A binder for this site faces a mixed chemical problem. The target, a PaREP1 domain containing protein from Thermoproteus, presents helices on which glutamates and arginines lie among aliphatic and aromatic side chains. Covering the nonpolar groups is favorable, but burying a charge without a partner is costly. Our binder is a nanobody of 122 residues. All structures and binding changes here come from a computational model, not from measurement.

Target sequence: MVCERWERLMQQAERQGNKGKALEFKEKLVECLVYQTRSLVAERRLDEAEALIKQGRDVAKKYGIEELSFHLDLAEREIKAIRERRAKATAQSS

Starting nanobody: QVQLVESGGGLVQAGASLRLSCAASGSTLRLLGSDMGWYRQAPGKQRELVAAISWDGRTTNYADSVKGRFTISRDRAKNMVYLQMNSLKPEDTAVYYCNFRLGWGSVSEESWGQGTQVTVSS

Predicted complex (target, then binder):
Amino acid sequence: MVCERWERLMQQAERQGNKGKALEFKEKLVECLVYQTRSLVAERRLDEAEALIKQGRDVAKKYGIEELSFHLDLAEREIKAIRERRAKATAQSS
Amino acid sequence: QVQLVESGGGLVQAGASLRLSCAASGSTLRLLGSDMGWYRQAPGKQRELVAAISWDGRTTNYADSVKGRFTISRDRAKNMVYLQMNSLKPEDTAVYYCNFRLGWGSVSEESWGQGTQVTVSS
Repeated sequence: MVCERWERLMQQAERQGNKGKALEFKEKLVECLVYQTRSLVAERRLDEAEALIKQGRDVAKKYGIEELSFHLDLAEREIKAIRERRAKATAQSS
Repeated sequence: QVQLVESGGGLVQAGASLRLSCAASGSTLRLLGSDMGWYRQAPGKQRELVAAISWDGRTTNYADSVKGRFTISRDRAKNMVYLQMNSLKPEDTAVYYCNFRLGWGSVSEESWGQGTQVTVSS
């Protein structure tokens, strides 16, 4: 799974009662998932981006990370907008 | 909720340098992937873009009037954005605002700081 290292470190810090490190690793996990998703969308690798979004939603649900869900929702909306613009451009050029 | 606070403004002589800072606080995980920028507004003028930096730090954009003199940068780990202003001119006198735009090609959230005054005397 993409970004798995941060998830493992976060779980480890939680088991150790280290709330500061657990928060730090949670932030890195969210950052990794958001930036990887943005990179895929920027490169127009949309199917890969959607697969990563699905994985990210599972992570957000598992740990209750509302901010991650928020970013993944925006990513899906942008993917939809890109596909609609491509469809309009193709129809207008024919 | 994200709060932005600018600092580093002041009164300086023409030719001097200033470094503006913008600190983000609150629910800053919402800033991930945001584009950030500095805008300024002089009395009687519309707010104008000064400099912007992309979400990944790779792309910057500058107003023509500040190119070569101002540099935008960001520290994503600290949720800080900076504007290094060199060779300041009286025309740079304005209130400078930090802004973030959470952009995926559309604006879903945009926030502004309170502003910091920069005054450049001749």

Residues are numbered sequentially along each chain, not by an antibody scheme. Mutations are always in the nanobody, whose binding loops are called CDR1, CDR2 and CDR3. Each variant is built on and compared with the reference, the best design so far, beginning with the starting nanobody.

## Variant 1: R30N and W104T

Q: R30 in CDR1 forms a salt bridge with target E66 and rests on E67 and F70. W104 in CDR3 contacts target T37, R38, V41, L74, A75 and E78. If R30N and W104T were made, would binding suffer?

A: Yes, predicted binding suffers greatly, and the model cannot place the nanobody reliably. Shortening two large side chains probably sacrifices contact in both loops.

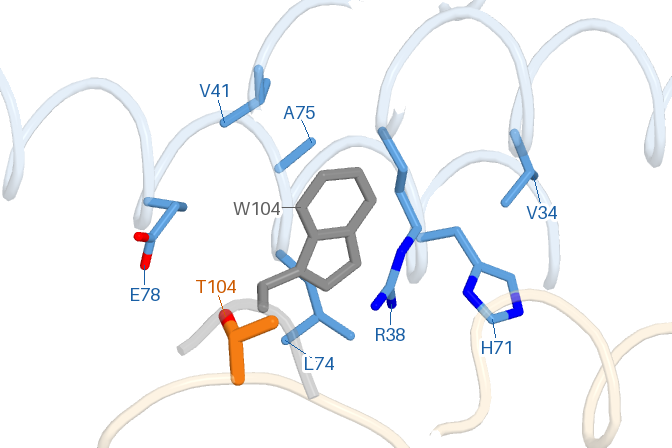
W104T near target R38, V41, L74 and E78, with the old side chain gray, the new one orange and target residues blue. Throughout, dashed lines are the polar contacts of just the one model drawn; the text follows the consensus of the predictions, so the two can differ.

## Variant 2: G33F and W55F

Q: The backbone of G33 in CDR1 hydrogen-bonds to target R38, and W55 in CDR2 lies against target Y35. Do G33F and W55F together hurt or help?

A: They hurt, the model predicts, and leave the binding geometry uncertain. One position gains a ring while the other gets a smaller one, and we cannot separate their effects.

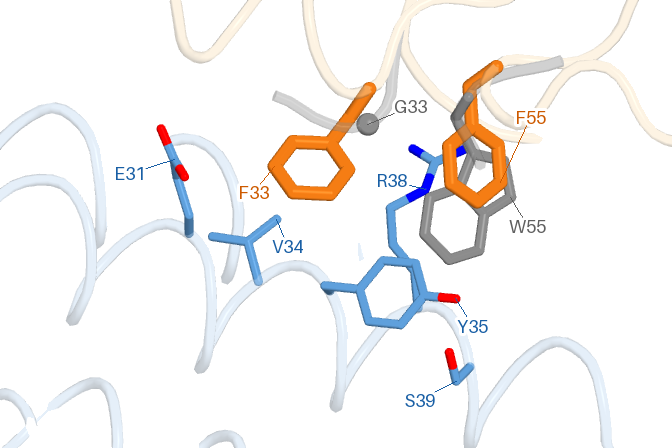
G33F and W55F near target E31, V34, Y35 and R38.

## Variant 3: L32Y and G33D

Q: L32 in CDR1 sits against target V30, E31, V34 and Y35, and its neighbor G33 bonds to target R38. How does binding shift, if at all, with L32Y and G33D?

A: Predicted binding shifts sharply downward, with no trustworthy pose. Extra bulk and a new charge may both be awkward beside the target's valines.

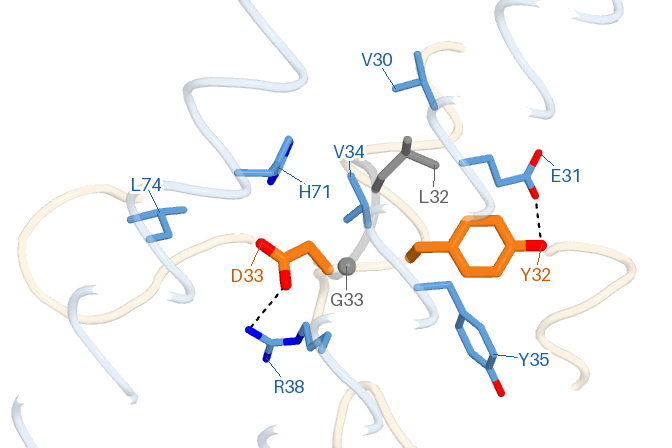
L32Y and G33D near target V30, E31, V34, Y35 and R38.

## Variant 4: R30S and G33F

Q: R30 pairs with target E66, and G33 meets target R38 through its backbone. How does the variant with R30S and G33F bind compared with the reference?

A: It is predicted to bind more weakly, and its placement is unresolved. Serine probably covers little of target E67 and F70, but either mutation could be responsible.

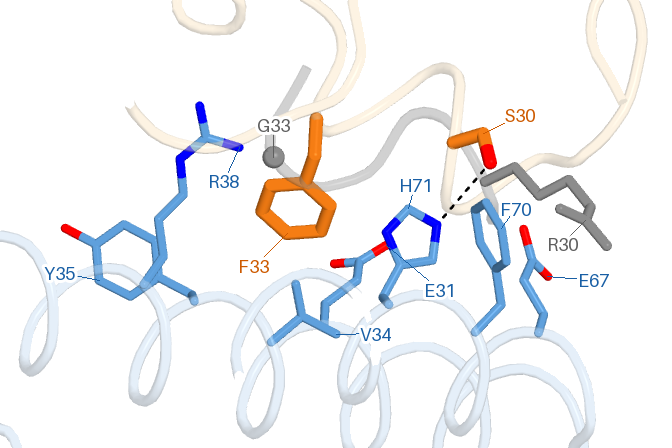
R30S and G33F near target Y35, R38, E67 and F70.

## Variant 5: L29V

Q: L29 in CDR1 touches target E27 and E67, and its backbone hydrogen-bonds to H71. Suppose we claim that L29V makes a better binder. Do you agree?

A: Disagree; it is modelled to bind worse, without a dependable pose. Valine is shorter and branches next to the backbone, so it may fit between the glutamates less well.

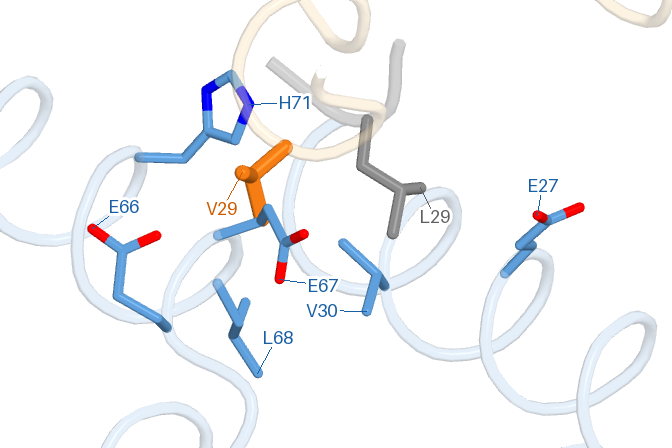
L29V laid onto the reference pose, near target E27, E67 and H71.

## Variant 6: R30L and G33H

Q: R30 contacts target E66, E67 and F70, while G33 bonds to target R38. Do R30L and G33H leave the target bound more firmly?

A: No, less firmly in the prediction. No convincing complex emerges, so there are no new contacts to explain the loss.

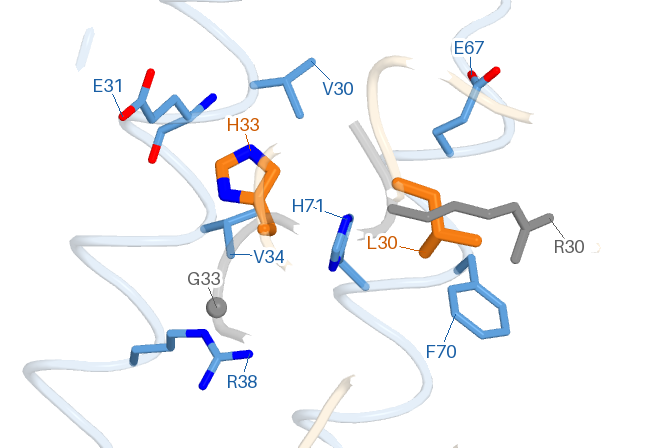
R30L and G33H near target V34, R38, E67 and F70.

## Variant 7: L32Y

Q: L32 nestles among target V30, E31, V34 and Y35. If L32Y were made alone, would binding suffer?

A: Yes, it is expected to suffer, and the pose becomes uncertain. Tyrosine may be too large for this spot. The drop is smaller than in variant 3, suggesting that G33D adds its own cost there.

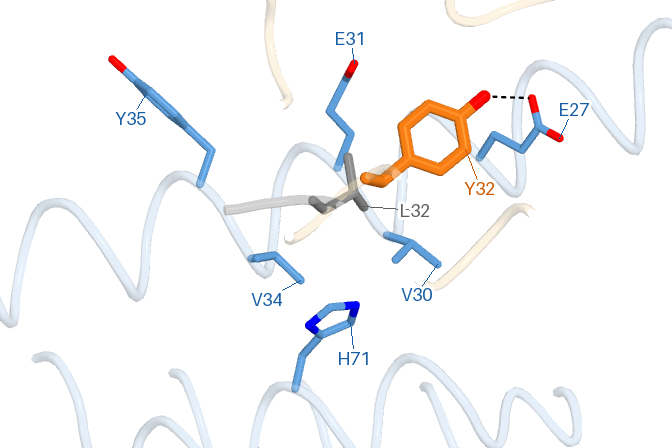
L32Y near target V30, E31, V34 and Y35.

## Variant 8: W55E and W104N

Q: W55 rests on target Y35, and W104 spans the target helices bearing R38 and E78. Do W55E and W104N hurt or help?

A: They hurt predicted binding badly, and the model settles on no arrangement. Losing both tryptophans probably removes much buried surface, though neither mutation can be blamed individually.

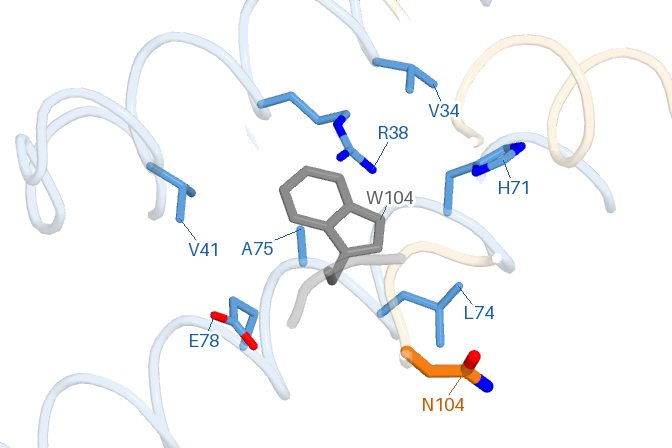
W104N laid onto the reference pose, near target R38, V41, L74 and E78.

## Variant 9: L32P and G105Y

Q: L32 contacts the target helix from V30 to Y35, while G105 in CDR3 only grazes target E78. Which way, if any, does binding shift with L32P and G105Y?

A: Far downward in the model, with no credible pose. Proline restricts the backbone and could distort CDR1, while tyrosine could crowd CDR3.

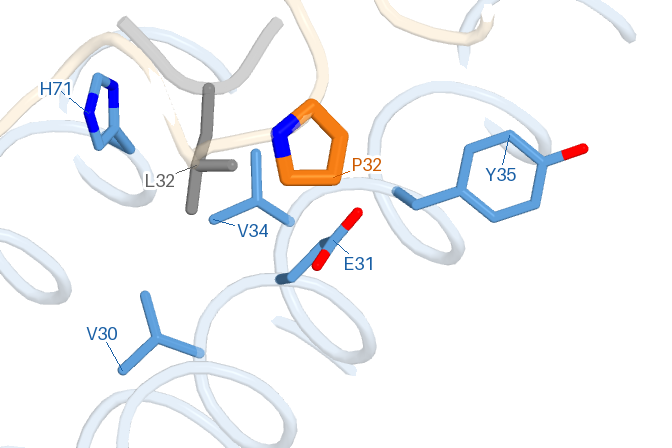
L32P near target V30, E31, V34 and Y35.

## Variant 10: R30V and G33D

Q: R30 holds the salt bridge to target E66, and G33 the backbone bond to target R38. How does the variant with R30V and G33D compare with the reference?

A: It is predicted to bind much more weakly and cannot be positioned with confidence. Aspartate might seem a natural partner for target R38, yet both variants containing G33D fare very poorly.

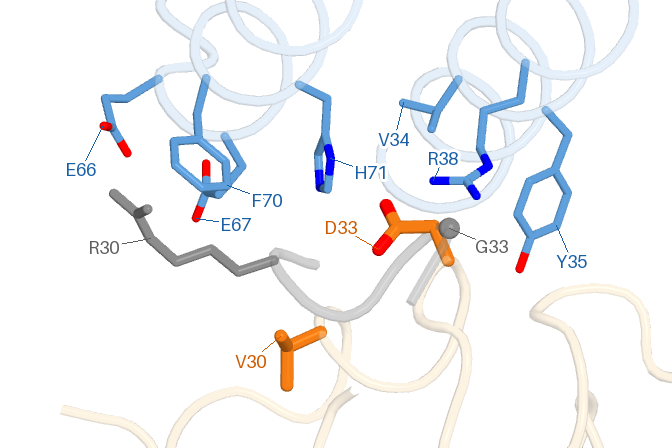
G33D and R30V laid onto the reference pose, near target Y35, R38, E66 and F70.

## Variant 11: R30Y and G105S

Q: R30 contacts target E66, E67 and F70, and G105 brushes target E78. Would you agree that R30Y with G105S makes a better binder?

A: Agree, it is predicted to bind far better, and it becomes the reference. Y30 gives up the salt bridge but lies on target E67 and F70, with a backbone bond to H71. S105 hydrogen-bonds to target E78 through both backbone and side chain. New backbone bonds also link nanobody G33 to target Y35 and nanobody V107 to target E78.

An aromatic ring plausibly suits the surface at target F70, and serine supplies the donor a carboxylate needs. Either or both may drive the gain.

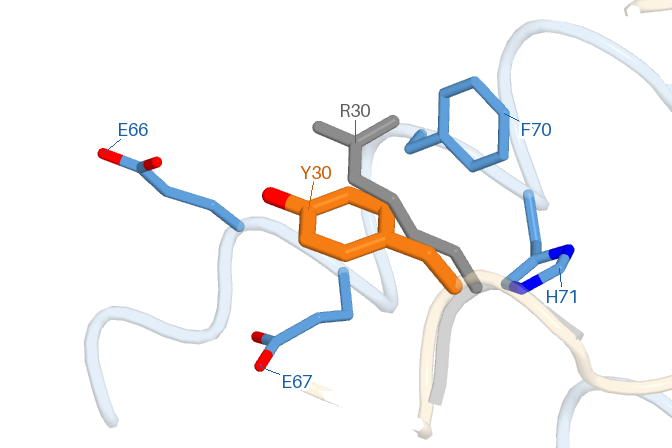
R30Y near target E66, E67, F70 and H71.

## Variant 12: W104Q

Q: W104 now touches target R38, V41, A75 and E78. Does W104Q leave the target bound more firmly?

A: No, about as firmly by prediction, so the reference stays. Q104 keeps the contacts with target R38, V41 and E78 and hydrogen-bonds to the R38 backbone. That bond may offset the lost contact with target A75 and the loss of a backbone bond from nanobody G103 to target R38.

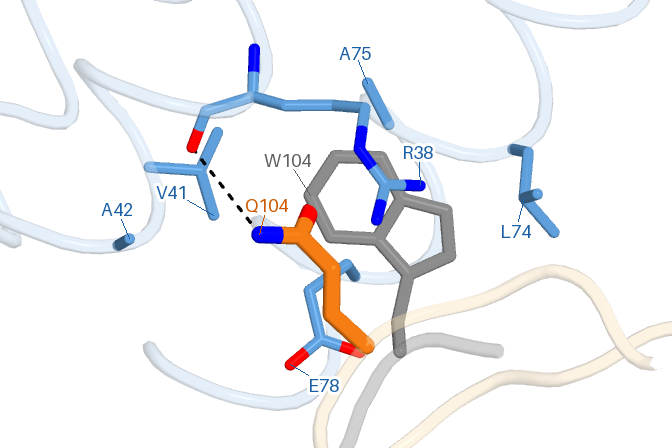
W104Q near target R38, V41, A75 and E78.

## Variant 13: L102V and W104Q

Q: L102 in CDR3 lies on target F70, H71 and L74, and W104 on target R38, V41, A75 and E78. If L102V and W104Q were made together, would binding suffer?

A: No, predicted binding improves, and both mutations enter the reference. V102 keeps target F70 and L74 but leaves H71, while Q104 makes the same contacts as in variant 12. Since W104Q alone is neutral, L102V appears to make the difference, at least alongside glutamine. A smaller nonpolar side chain may let the loop settle better.

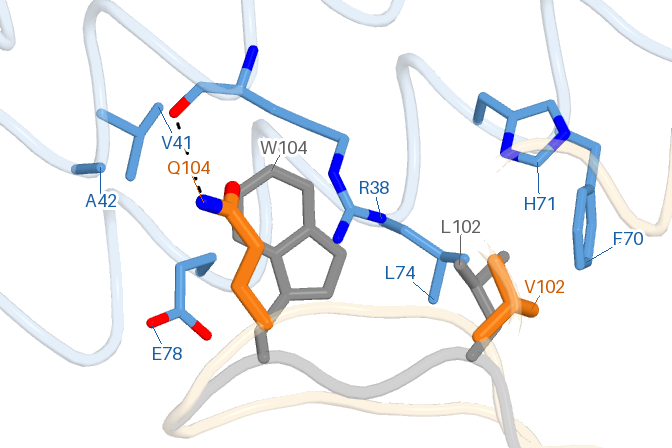
W104Q and L102V near target R38, V41, F70 and L74.

## Variant 14: V102F

Q: V102 sits against target F70 and L74. Does V102F hurt or help?

A: It hurts predicted binding severely. F102 touches target F70 but not L74, and nanobody S105 loses its backbone bond to target E78, although nanobody G33 regains one to R38. The ring probably displaces CDR3, consistent with a preference for less bulk here.

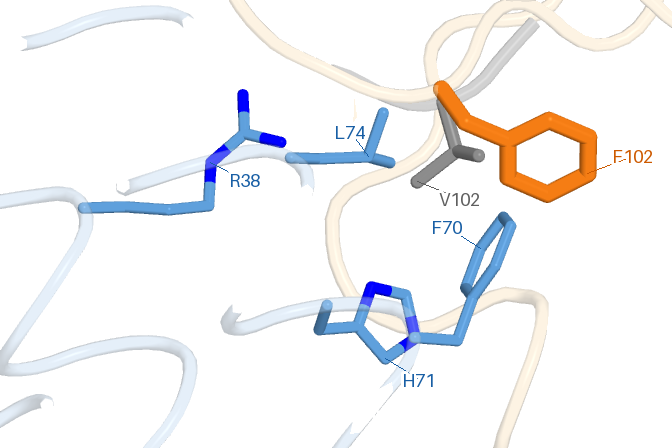
V102F near target F70, H71 and L74.

## Variant 15: G103N and S106N

Q: In CDR3, the backbone of G103 bonds to target R38, and S106 hydrogen-bonds to target E78 and R85. How does binding shift, if at all, with G103N and S106N?

A: The prediction shifts steeply downward, and the pose is no longer reliable. Asparagine is larger than either residue and may disturb the loop shape that aligns these bonds.

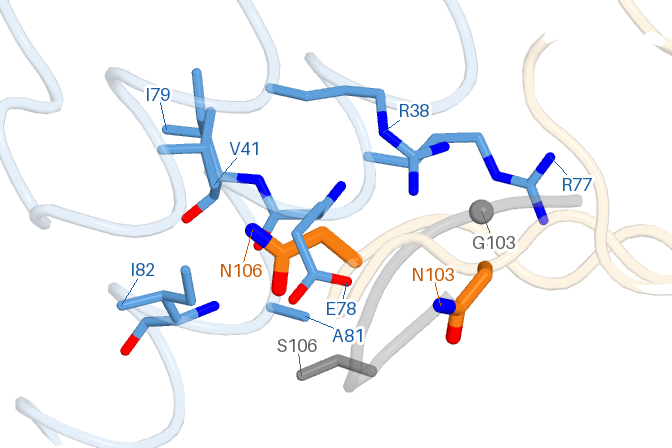
S106N and G103N laid onto the reference pose, near target R38, R77 and E78.

## Variant 16: G33F

Q: G33 now makes only glancing contact with target Y35 and R38. How does the G33F variant bind compared with the reference?

A: It is predicted to bind more tightly and becomes the reference. F33 lies against target E31, V34, Y35 and R38, probably covering surface that glycine leaves open. Nanobody L32 cedes target V34 and Y35, and nanobody V102 loses target F70.

Variants 2 and 4 also contain G33F, but with other mutations and on the starting design. Their losses may reflect those partners or that background.

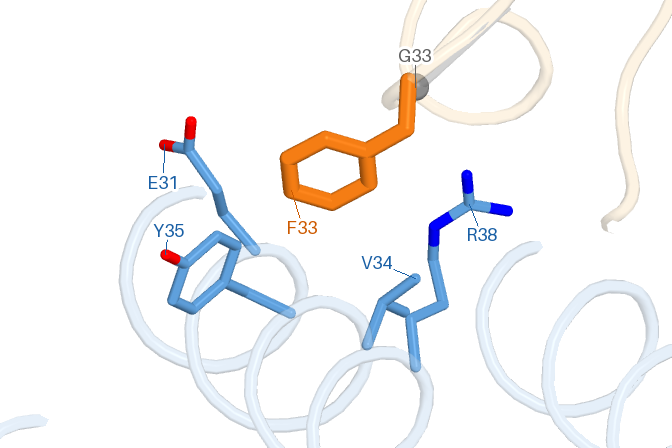
G33F near target E31, V34, Y35 and R38.

## Variant 17: L29Y

Q: L29 contacts target E27, V30 and E67, with a backbone bond to H71. Would you accept the claim that L29Y makes a better binder?

A: No, it is modelled to bind far worse. Y29 gains a hydrogen bond to target E27 and keeps E67 and H71, but both it and nanobody L32 lose target V30. The new bond apparently cannot repay the lost packing. Together with L29V, this suggests that leucine's particular shape matters.

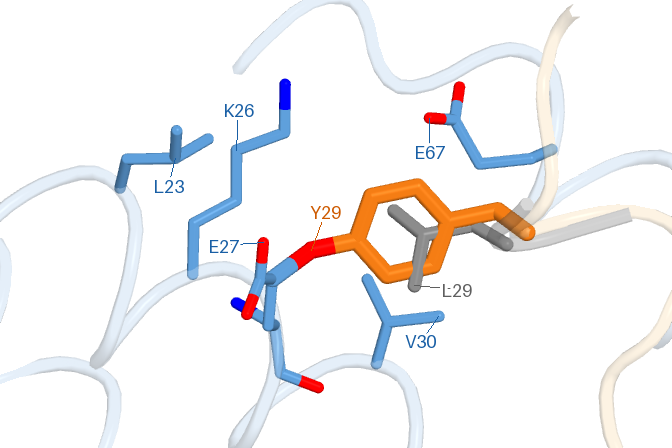
L29Y near target E27, V30 and E67.

## Variant 18: V107R

Q: V107 in CDR3 rests on target R77 and E78, and its backbone bonds to E78. Does V107R leave the target bound more firmly?

A: No, much less firmly in the model, which finds no reliable pose. Arginine might pair with target E78, but repulsion from nearby R77 and R85 could outweigh that.

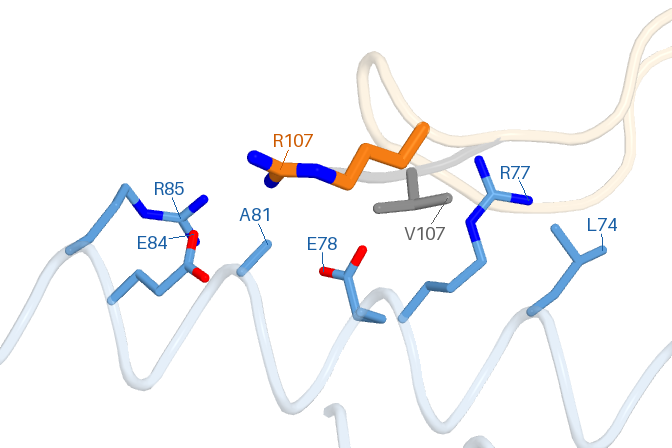
V107R laid onto the reference pose, near target R77, E78 and R85.

## What the target wants

The best design is variant 16, carrying R30Y, G33F, L102V, W104Q and G105S. It is predicted to bind far better than the start, with a confidently modelled interface.

Final nanobody: QVQLVESGGGLVQAGASLRLSCAASGSTLYLLFSDMGWYRQAPGKQRELVAAISWDGRTTNYADSVKGRFTISRDRAKNMVYLQMNSLKPEDTAVYYCNFRVGQSSVSEESWGQGTQVTVSS

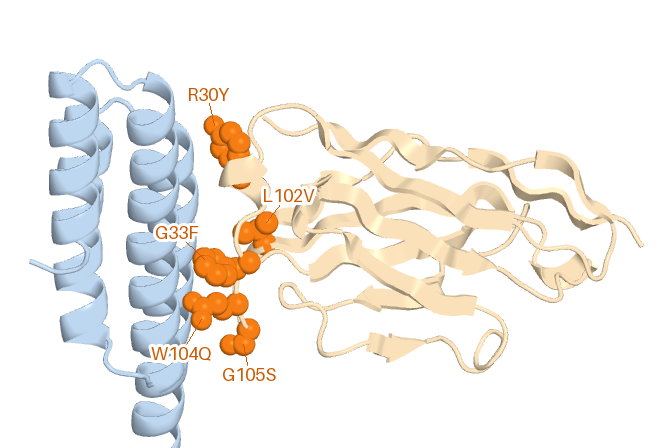
The final complex, with the target pale blue, the nanobody pale orange and side chains that differ from the start as orange spheres.

In CDR1, the predictions favor nonpolar and aromatic packing. Leucines at 29 and 32 cover target V30, tyrosine at 30 lies on target E67 and F70, and phenylalanine at 33 covers target V34 and Y35. The original salt bridge to target E66 appears dispensable.

In CDR3, they favor compact residues and hydrogen bonds. Valine at 102 meets target L74, glycine at 103 bonds to target R38, and glutamine at 104 reaches target R38 and V41, where tryptophan does about as well in the one direct comparison. Nanobody S105, S106 and V107 surround target E78 with hydrogen bonds, while nanobody E109, never varied, forms a salt bridge with target R77.

The predictions argue against valine or tyrosine at nanobody position 29, tyrosine at 32, phenylalanine at 102 and arginine at 107. Aspartate at 33, proline at 32 and asparagines at 103 and 106 also look unfavorable, though they appear only in double mutants. Overall, the model favors side chains that fill open surface without displacing their neighbors, and a CDR3 shaped to keep its bonds to target E78.